Scientist: What is the target, and where on it does the binder sit?

Colleague: It is the molybdopterin synthase sulfur carrier subunit, a small protein that supplies sulfur for making the molybdenum cofactor; the chain shown may be only one domain of it. The site mixes greasy and charged surface. Strands contribute F8, F9, I53, T55 and F76, the helical part T11, R13 and R15, and the loops A10, K19, R58, E59, Y60, P77, P78, V79 and S80. Everything we say about structures and outcomes comes from computation; none of it has been measured in a laboratory.

Scientist: The binder is a nanobody, and both chains are numbered sequentially from their first residue, not by an antibody scheme. Here are the sequences.

Target: MNRIKILFFATLRERAGVKSLELDIPSDMTVEGLKEKLSTDYPNLKASMHAVILTVNREYSFEEAVIPPNAEIGLFPPVSGG

Starting binder: QVQLVESGGGLVQAGGSLRLSCAASGLTFSPDAMGWFRQAPGKEREFVAAIIYGRIILYADSVKGRFTISRDNSKNTQYLQMNSLKPEDTAVYYCAADVFDPDDPDKGDYYWGQGTQVTVSS

Structure prediction before any mutation:
């Protein structure tokens, strides 16, 4: 339904195998739902997804937030453990 | 050509302070993230601090309350103020920048500096 763009920063690029990704998502998908979808579609990201820093249109976002149409999603690796 | 040049490292006694600088040149866009990593001998490189989109500030738990990251947007320069230094902070400190091309995200790059040595003696 809604088109979004996902940017993978730093080591997440290697784990995802791409620098960026465009996909269509349901109009009611939340940040939590997107993290789950990405964990399923990209198993090498799964261990990171619970602790990633996720931004929506360059703003820090929360699990319950509904992703707006045409969103730019930024994913940054967890800050601990290097 | 993109270059990150660290400065401000050196030898300091425990409890002392140092301020690291990272000057970026050759960037066609402001970095989406800039930060610091460190690597001690025999250890894996670890995250220290970062500024994301110029406003989201992140610190490793081991440095919270002692280190402060900041950025001078007019100079594409970031700083790491390191207070209350401990021998375990001894490492080579690397500046890093992560940039996406706004016209083509697949052309984004992740850049490292050469590193600056910080040695904290007891």
């Amino acid at each position: 339904m809604n088109r979004i763009k996902i940017l993978f920063f730093a080591t997440l690029r290697e784990r995802a195998g791409v620098k960026s990704l465009e996909l269509d998502i349901p109009s009611d998908m939340t940040v939590e739902g997107l993290k789950e979808k990405l964990s399923t579609d990209y198993p090498n990201l799964k261990a990171s997804m619970h602790a990633v820093i996720l931004t929506v249109n360059r703003e820090y976002s929360f699990e319950e937030a509904v992703i707006p149409p045409n969103a730019e999603i930024g994913l940054f690796p967890p800050v601990s453990g290097g | 050509q993109v270059q990150l040049v660290e400065s401000g490292g050196g030898l300091v006694q425990a409890g002392g302070s140092l301020r690291l600088s990272c000057a970026a040149s050759g960037l066609t866009f402001s970095p989406d993230a800039m930060g610091w990593f460190r690597q001690a001998p025999g250890k894996e490189r670890e995250f220290v601090a970062a500024i994301i989109y110029g406003r989201i500030i992140l610190y490793a738990d081991s440095v919270k309350g002692r280190f402060t990251i900041s950025r001078d947007n007019s100079k594409n320069t970031q700083y790491l103020q390191m207070n209350s230094l401990k021998p375990e902070d001894t490492a080579v400190y690397y500046c890093a920048a992560d940039v996406f091309d706004p016209d083509d995200p697949d052309k984004g790059d992740y850049y490292w500096g050469q590193g600056t040595q910080v040695t904290v003696s007891s």

Colleague: In the starting model, the binder's CDR1 and CDR2 lie mostly over F76, T55, R58 and V79, while CDR3 reaches F9, A10, R13 and K19. This is the first incumbent.

Scientist: The first mutant combines A33F in CDR1 with G108D in CDR3. What happens?

Colleague: The modelled interface improves greatly, so both substitutions carry forward. A33 touches only F76; F33 covers A10, F76 and P77. The framework residues F37 and F47 also gain contact with P77, and F37 reaches T11. At 108, the glycine's backbone hydrogen bond to the target's K19 gives way to a slight contact from D108. The larger aromatic surface of F33 probably helps on this greasy patch, though the pair is not separated.

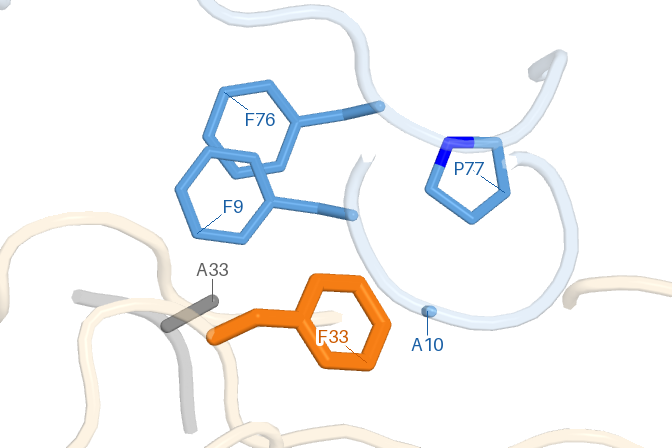
Close-up of A33F, with the old side chain in gray, the new one in orange and target residues F9, A10, F76 and P77 in blue. Dashes in these pictures mark polar contacts in a single prediction; the description keeps to bonds found in a majority of the models.

Scientist: Now D32N and F33D in CDR1, with F100Y in CDR3.

Colleague: Predicted affinity is far lower, and the incumbent stays. Before the change, D32 packs against F9 and forms a salt bridge with R58, F33 covers A10, F76 and P77, and F100 lies against L7, F9 and R13. In the mutant, the model cannot place any of the three replacements reliably. Putting a charged aspartate where F33 meets hydrophobic surface is a likely contributor, but the three effects cannot be told apart.

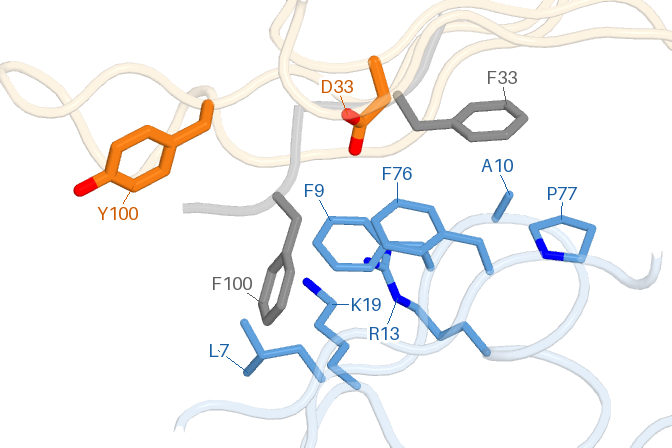
Close-up of F33D and F100Y, laid onto the earlier design's pose, with target residues including F9, R13, F76 and P77.

Scientist: What about Y53E in CDR2 together with D109Y in CDR3?

Colleague: This mutant is predicted to diminish binding, so neither substitution is kept. Y53 hydrogen-bonds to T55 and packs on T55, R58 and F76. E53 gains a salt bridge with R58 but loses T55. D109 has only a slight contact with R13, and Y109 has no steady one. Nearby, Y110 gains a hydrogen bond to the backbone of A10, while D61 loses one to S80. Perhaps the new charge pair does not repay the lost aromatic surface, although D109Y may share the blame.

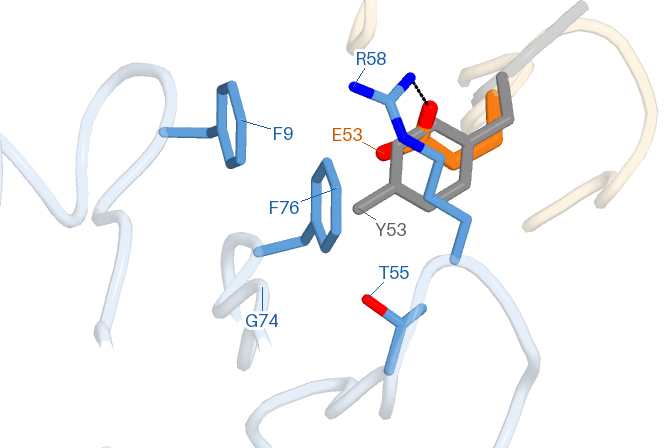
Close-up of Y53E, with target residues T55, R58 and F76 among those drawn.

Scientist: Y53F, paired with D98E in CDR3?

Colleague: The modelled interface deteriorates badly, and the incumbent remains. F53 keeps the packing on T55, R58 and F76 but gives up the hydrogen bond to T55. E98 preserves what D98 does: contact with F9, a hydrogen bond to the backbone of A10 and a salt bridge with R13. The losses lie elsewhere, as F33 and F47 leave P77 and F37 leaves T11. The extra length of glutamate may disturb the fit, but the pair does not show which substitution is responsible.

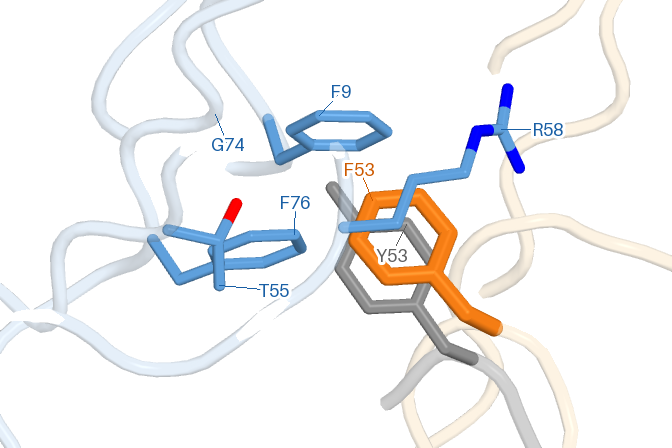
Close-up of Y53F beside D98E's mutant partner position, with target residues T55, R58 and F76 among those drawn.

Scientist: Y53D, on its own?

Colleague: Predicted affinity drops sharply, and here the cause is isolated. Y53's hydrogen bond to T55 and its packing on T55, R58 and F76 have no dependable replacement, because the model cannot settle where D53 goes. A short, charged side chain probably cannot stand in for a broad aromatic ring here. Y53 stays.

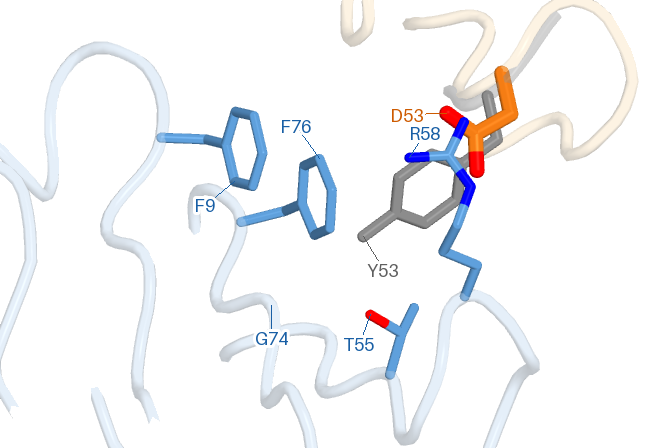
Close-up of Y53D, laid onto the earlier design's pose, with target residues T55, R58 and F76 among those drawn.

Scientist: Next, I52H in CDR2 with F100A and K107W in CDR3.

Colleague: Binding is predicted to be greatly diminished, and nothing is carried forward. I52 sits on F76, F100 on L7, F9 and R13, while K107 only grazes K19. None of the new side chains has a trustworthy position. F100A removes a large hydrophobic surface, which plausibly hurts, but I52H and K107W change at the same time.

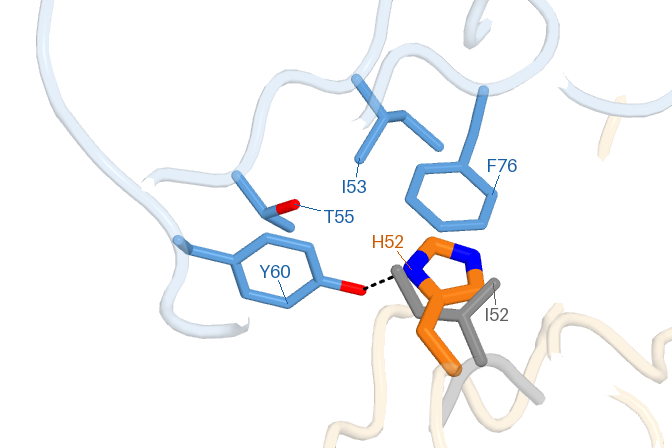
Close-up of I52H, with target residues I53, T55, Y60 and F76.

Scientist: F33K in CDR1 and Y110T in CDR3?

Colleague: The modelled interface deteriorates, so the incumbent holds. K33 keeps F76 but loses A10 and P77. Y110 packs on A10 and T11, whereas T110 only skims A10 and R13. F37 and F47 also lose their contacts with P77, and F37 loses T11; a new hydrogen bond from the backbone of V99 to R13 does not offset this. Lysine's charge is probably a poor match for the greasy surface under F33, though Y110T could contribute.

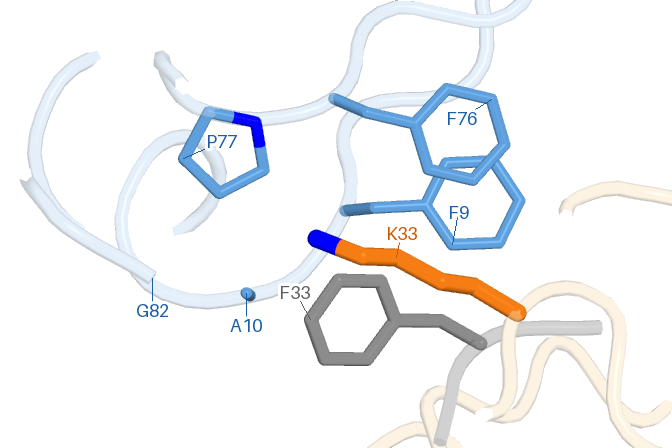
Close-up of F33K, with target residues F9, A10, F76 and P77 among those drawn.

Scientist: I52R with F100N?

Colleague: Predicted affinity is much lower, and both are dropped. The incumbent has I52 against F76 and F100 against L7, F9 and R13; neither R52 nor N100 can be placed with confidence. Both swaps exchange hydrophobic side chains for polar ones, which is a reasonable explanation, but their shares remain unknown.

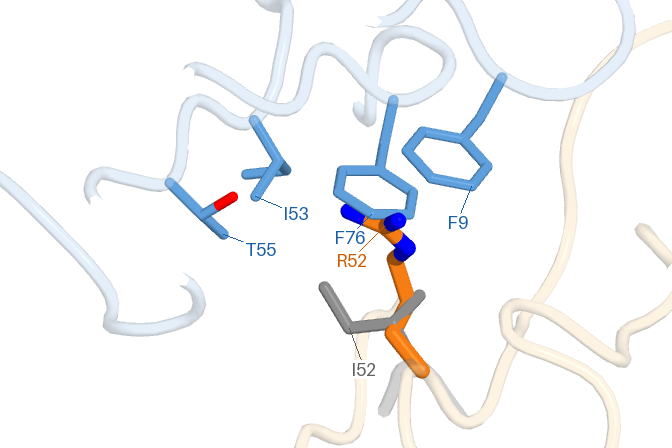
Close-up of I52R, laid onto the earlier design's pose, with target residues F9, I53, T55 and F76.

Scientist: Y53F again, this time with D109E and Y110T.

Colleague: This mutant is predicted to boost binding and becomes the incumbent, with all three substitutions kept. F53 loses the hydrogen bond to T55 but still packs on T55, R58 and F76, and adds F9. E109 lightly touches K19 as well as R13, and T110 has only faint contact with A10 and R13. L58 now reaches F76, and D98 packs on R13. The added hydrophobic contact at F53 may help, but no single substitution can claim the gain.

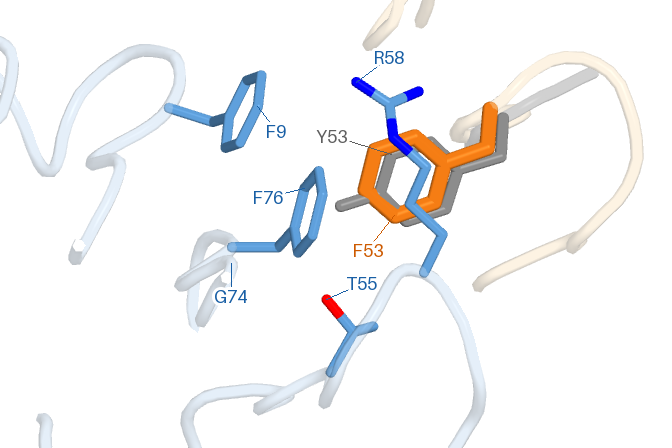
Close-up of Y53F in the mutant with D109E and Y110T, with target residues F9, T55, R58 and F76 among those drawn.

Scientist: On that background, F33H, I52H and Y59I?

Colleague: The modelled interface is far worse, and the incumbent is unchanged. F33 packs on F9, A10 and F76, I52 packs on F76, and Y59 merely brushes V79. All three replacements lack a reliable position. Two histidines bring polarity to a hydrophobic patch, a likely problem that this combination cannot prove.

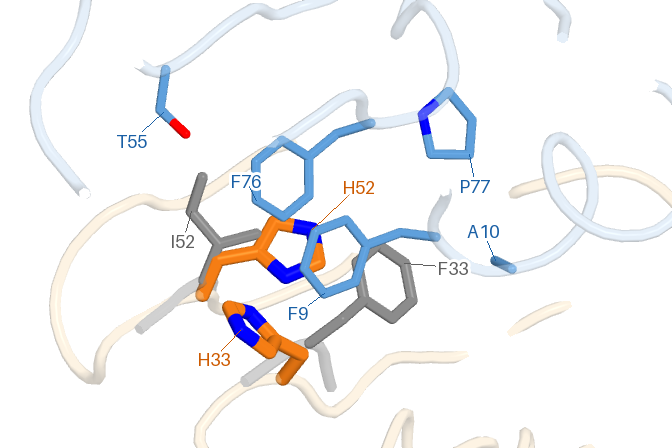
Close-up of F33H and I52H, with target residues F9, A10, T55, F76 and P77.

Scientist: I52L alone?

Colleague: Predicted affinity is lower, so I52 remains. L52 still packs on F76, but F47 loses P77 and L58 loses F76. Since both side chains are hydrophobic and similar in size, the difference in branching probably matters to the neighbouring packing.

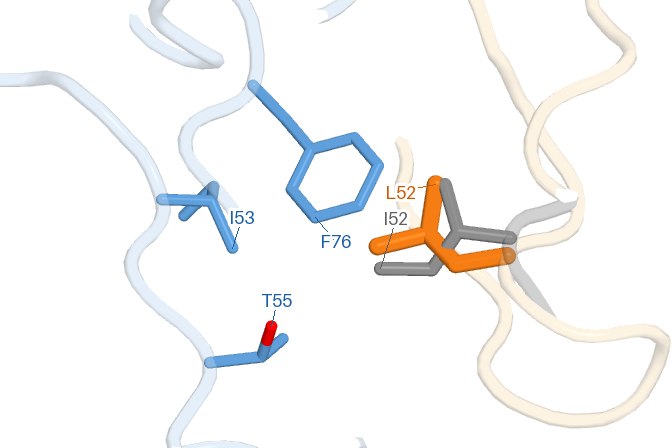
Close-up of I52L, with target residues I53, T55 and F76.

Scientist: F53Y and L58N in CDR2, with T110E in CDR3?

Colleague: Binding is predicted to suffer heavily, and all three are rejected. Y53 matches the packing of F53 on F9, T55, R58 and F76. L58 packs on I53 and F76, but N58 keeps only I53. E110 is as lightly engaged with A10 and R13 as T110 is. Beyond these sites, F47 loses V79 and D98 loses its packing on R13. Polar N58 is a plausible weak point, without being isolated as the cause.

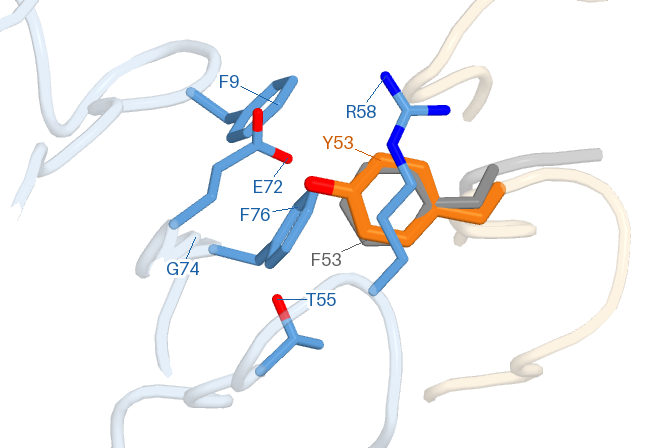
Close-up of F53Y, with target residues F9, T55, R58 and F76 among those drawn.

Scientist: I57V, also in CDR2?

Colleague: Predicted affinity is essentially unchanged, and the incumbent keeps I57. Neither side chain makes steady contact with the target, so a small trim between two hydrophobic residues probably has little to disturb.

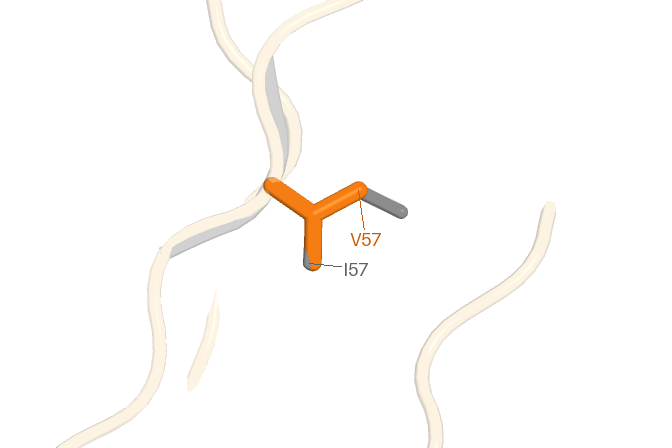
Close-up of I57V, where no target residue is close enough to be drawn.

Scientist: L58F?

Colleague: The modelled interface deteriorates, and L58 stays. F58 keeps I53 and gains Y60 and V79, yet it gives up F76. The larger ring may fit less well beside F76; a longer list of contacts does not by itself mean a better interface.

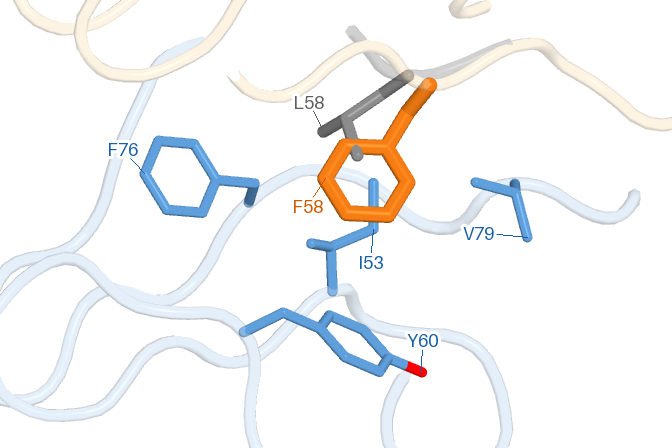
Close-up of L58F, with target residues I53, Y60, F76 and V79.

Scientist: Y59W?

Colleague: No real change is predicted, so Y59 stays. Tyrosine and tryptophan each make only marginal contact with V79. The salt bridge between the binder's E44 and the target's R15 disappears, apparently at little cost. One aromatic ring replacing another at the edge of the interface probably alters little.

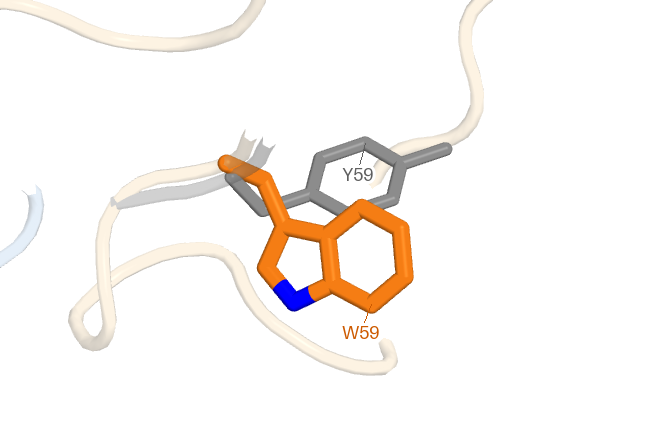
Close-up of Y59W, where no target residue is close enough to be drawn.

Scientist: F33Y, F53W and I57M together?

Colleague: This mutant is predicted to diminish binding, and the incumbent survives. Y33 keeps F9, A10 and F76 and adds P77. W53 retains all the packing of F53 and adds a hydrogen bond to T55. M57, like I57, has no steady contact. Against that, E44 loses R15, F47 loses P77, and L58 exchanges F76 for V79. The direct contacts do not explain the result; the bulk of W53 may be crowding its neighbours, but that is uncertain.

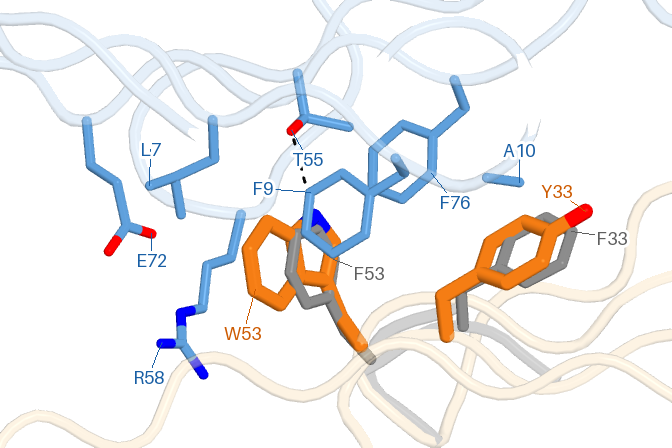
Close-up of F33Y and F53W, with target residues F9, A10, T55, R58 and F76 among those drawn.

Scientist: L58Y?

Colleague: The modelled interface improves, and Y58 joins the incumbent. L58 packs on I53 and F76; Y58 keeps both, adds V79 and hydrogen-bonds to the backbone of P77. D61 also gains V79, while F47 loses it. Tyrosine probably suits this spot because it combines a broad hydrophobic ring with a polar group.

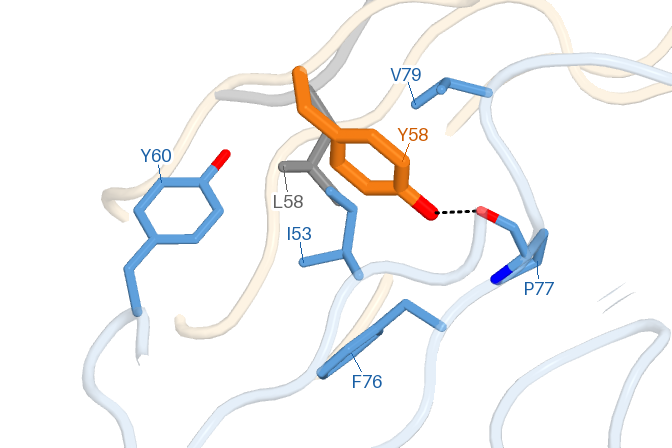
Close-up of L58Y, with target residues I53, Y60, F76, P77 and V79.

Scientist: And Y59L with T110D?

Colleague: Predicted affinity falls steeply, and the incumbent stands. L59 touches V79 as lightly as Y59 does. T110 hydrogen-bonds to R13; D110 instead packs on it and forms a salt bridge. F100 gains K19, but F33 loses P77. The contacts do not account for so large a drop, and the two substitutions are not separated.

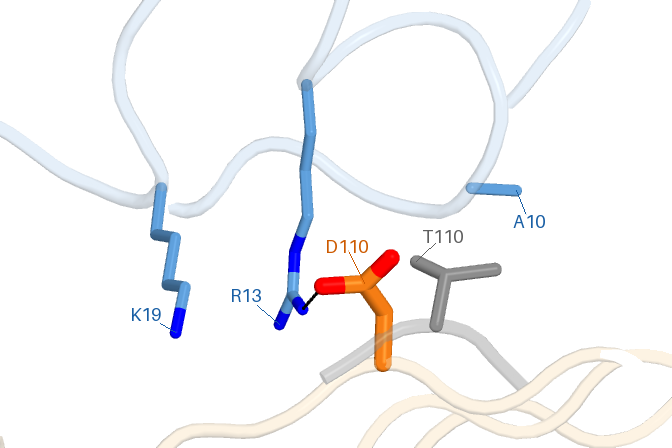
Close-up of T110D, with target residues A10, R13 and K19.

Scientist: Which design stands at the end?

Colleague: The L58Y mutant is the overall best, with a modelled interface far better than the start's. It carries A33F, Y53F, L58Y, G108D, D109E and Y110T.

Final binder: QVQLVESGGGLVQAGGSLRLSCAASGLTFSPDFMGWFRQAPGKEREFVAAIIFGRIIYYADSVKGRFTISRDNSKNTQYLQMNSLKPEDTAVYYCAADVFDPDDPDKDETYWGQGTQVTVSS

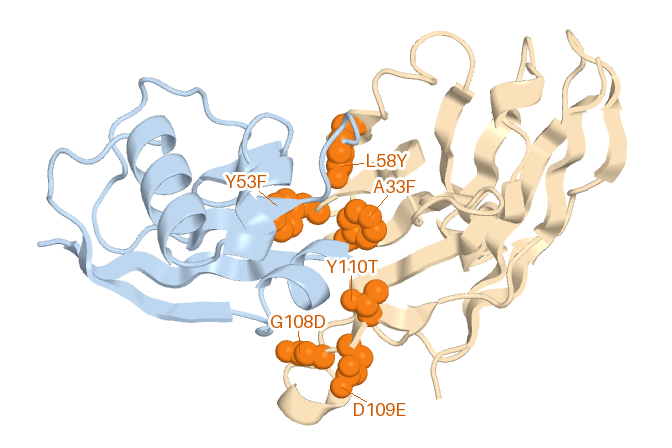
The whole final complex, with the target in pale blue, the binder in pale orange and the side chains that differ from the start as orange spheres.

Scientist: So what does this target want from a binder?

Colleague: The predictions favor a hydrophobic, largely aromatic centre with charges around it. At 33, phenylalanine covers F9, A10, F76 and P77; aspartate, lysine and histidine all appear in losing mutants, though always in company. At 52, isoleucine suits F76, and even leucine alone is worse. Position 53 wants an aromatic ring over F9, T55, R58 and F76. Phenylalanine is in the best design, and aspartate alone is strongly unfavorable. At 58, tyrosine beats both leucine and phenylalanine in single swaps, so ring and polar group together appear useful.

Scientist: And the charged rim?

Colleague: Keep D32 facing R58 and D98 facing R13; their replacements fare badly, but only in combinations. In the final model, D108's backbone hydrogen-bonds to K19 and E109 forms a salt bridge with it, so acids look reasonable there, though neither is tested alone. T110 hydrogen-bonds to R13, and the mutants with an acid at 110 do poorly, again with other changes present. F100 is best left alone: every mutant that alters it is much worse, though never by that change alone. Positions 57 and 59 tolerate I57V and Y59W, so they offer little leverage. Above all, avoid putting polar or charged side chains into the patch around F76, and do not assume that an extra salt bridge or a longer contact list means stronger predicted binding.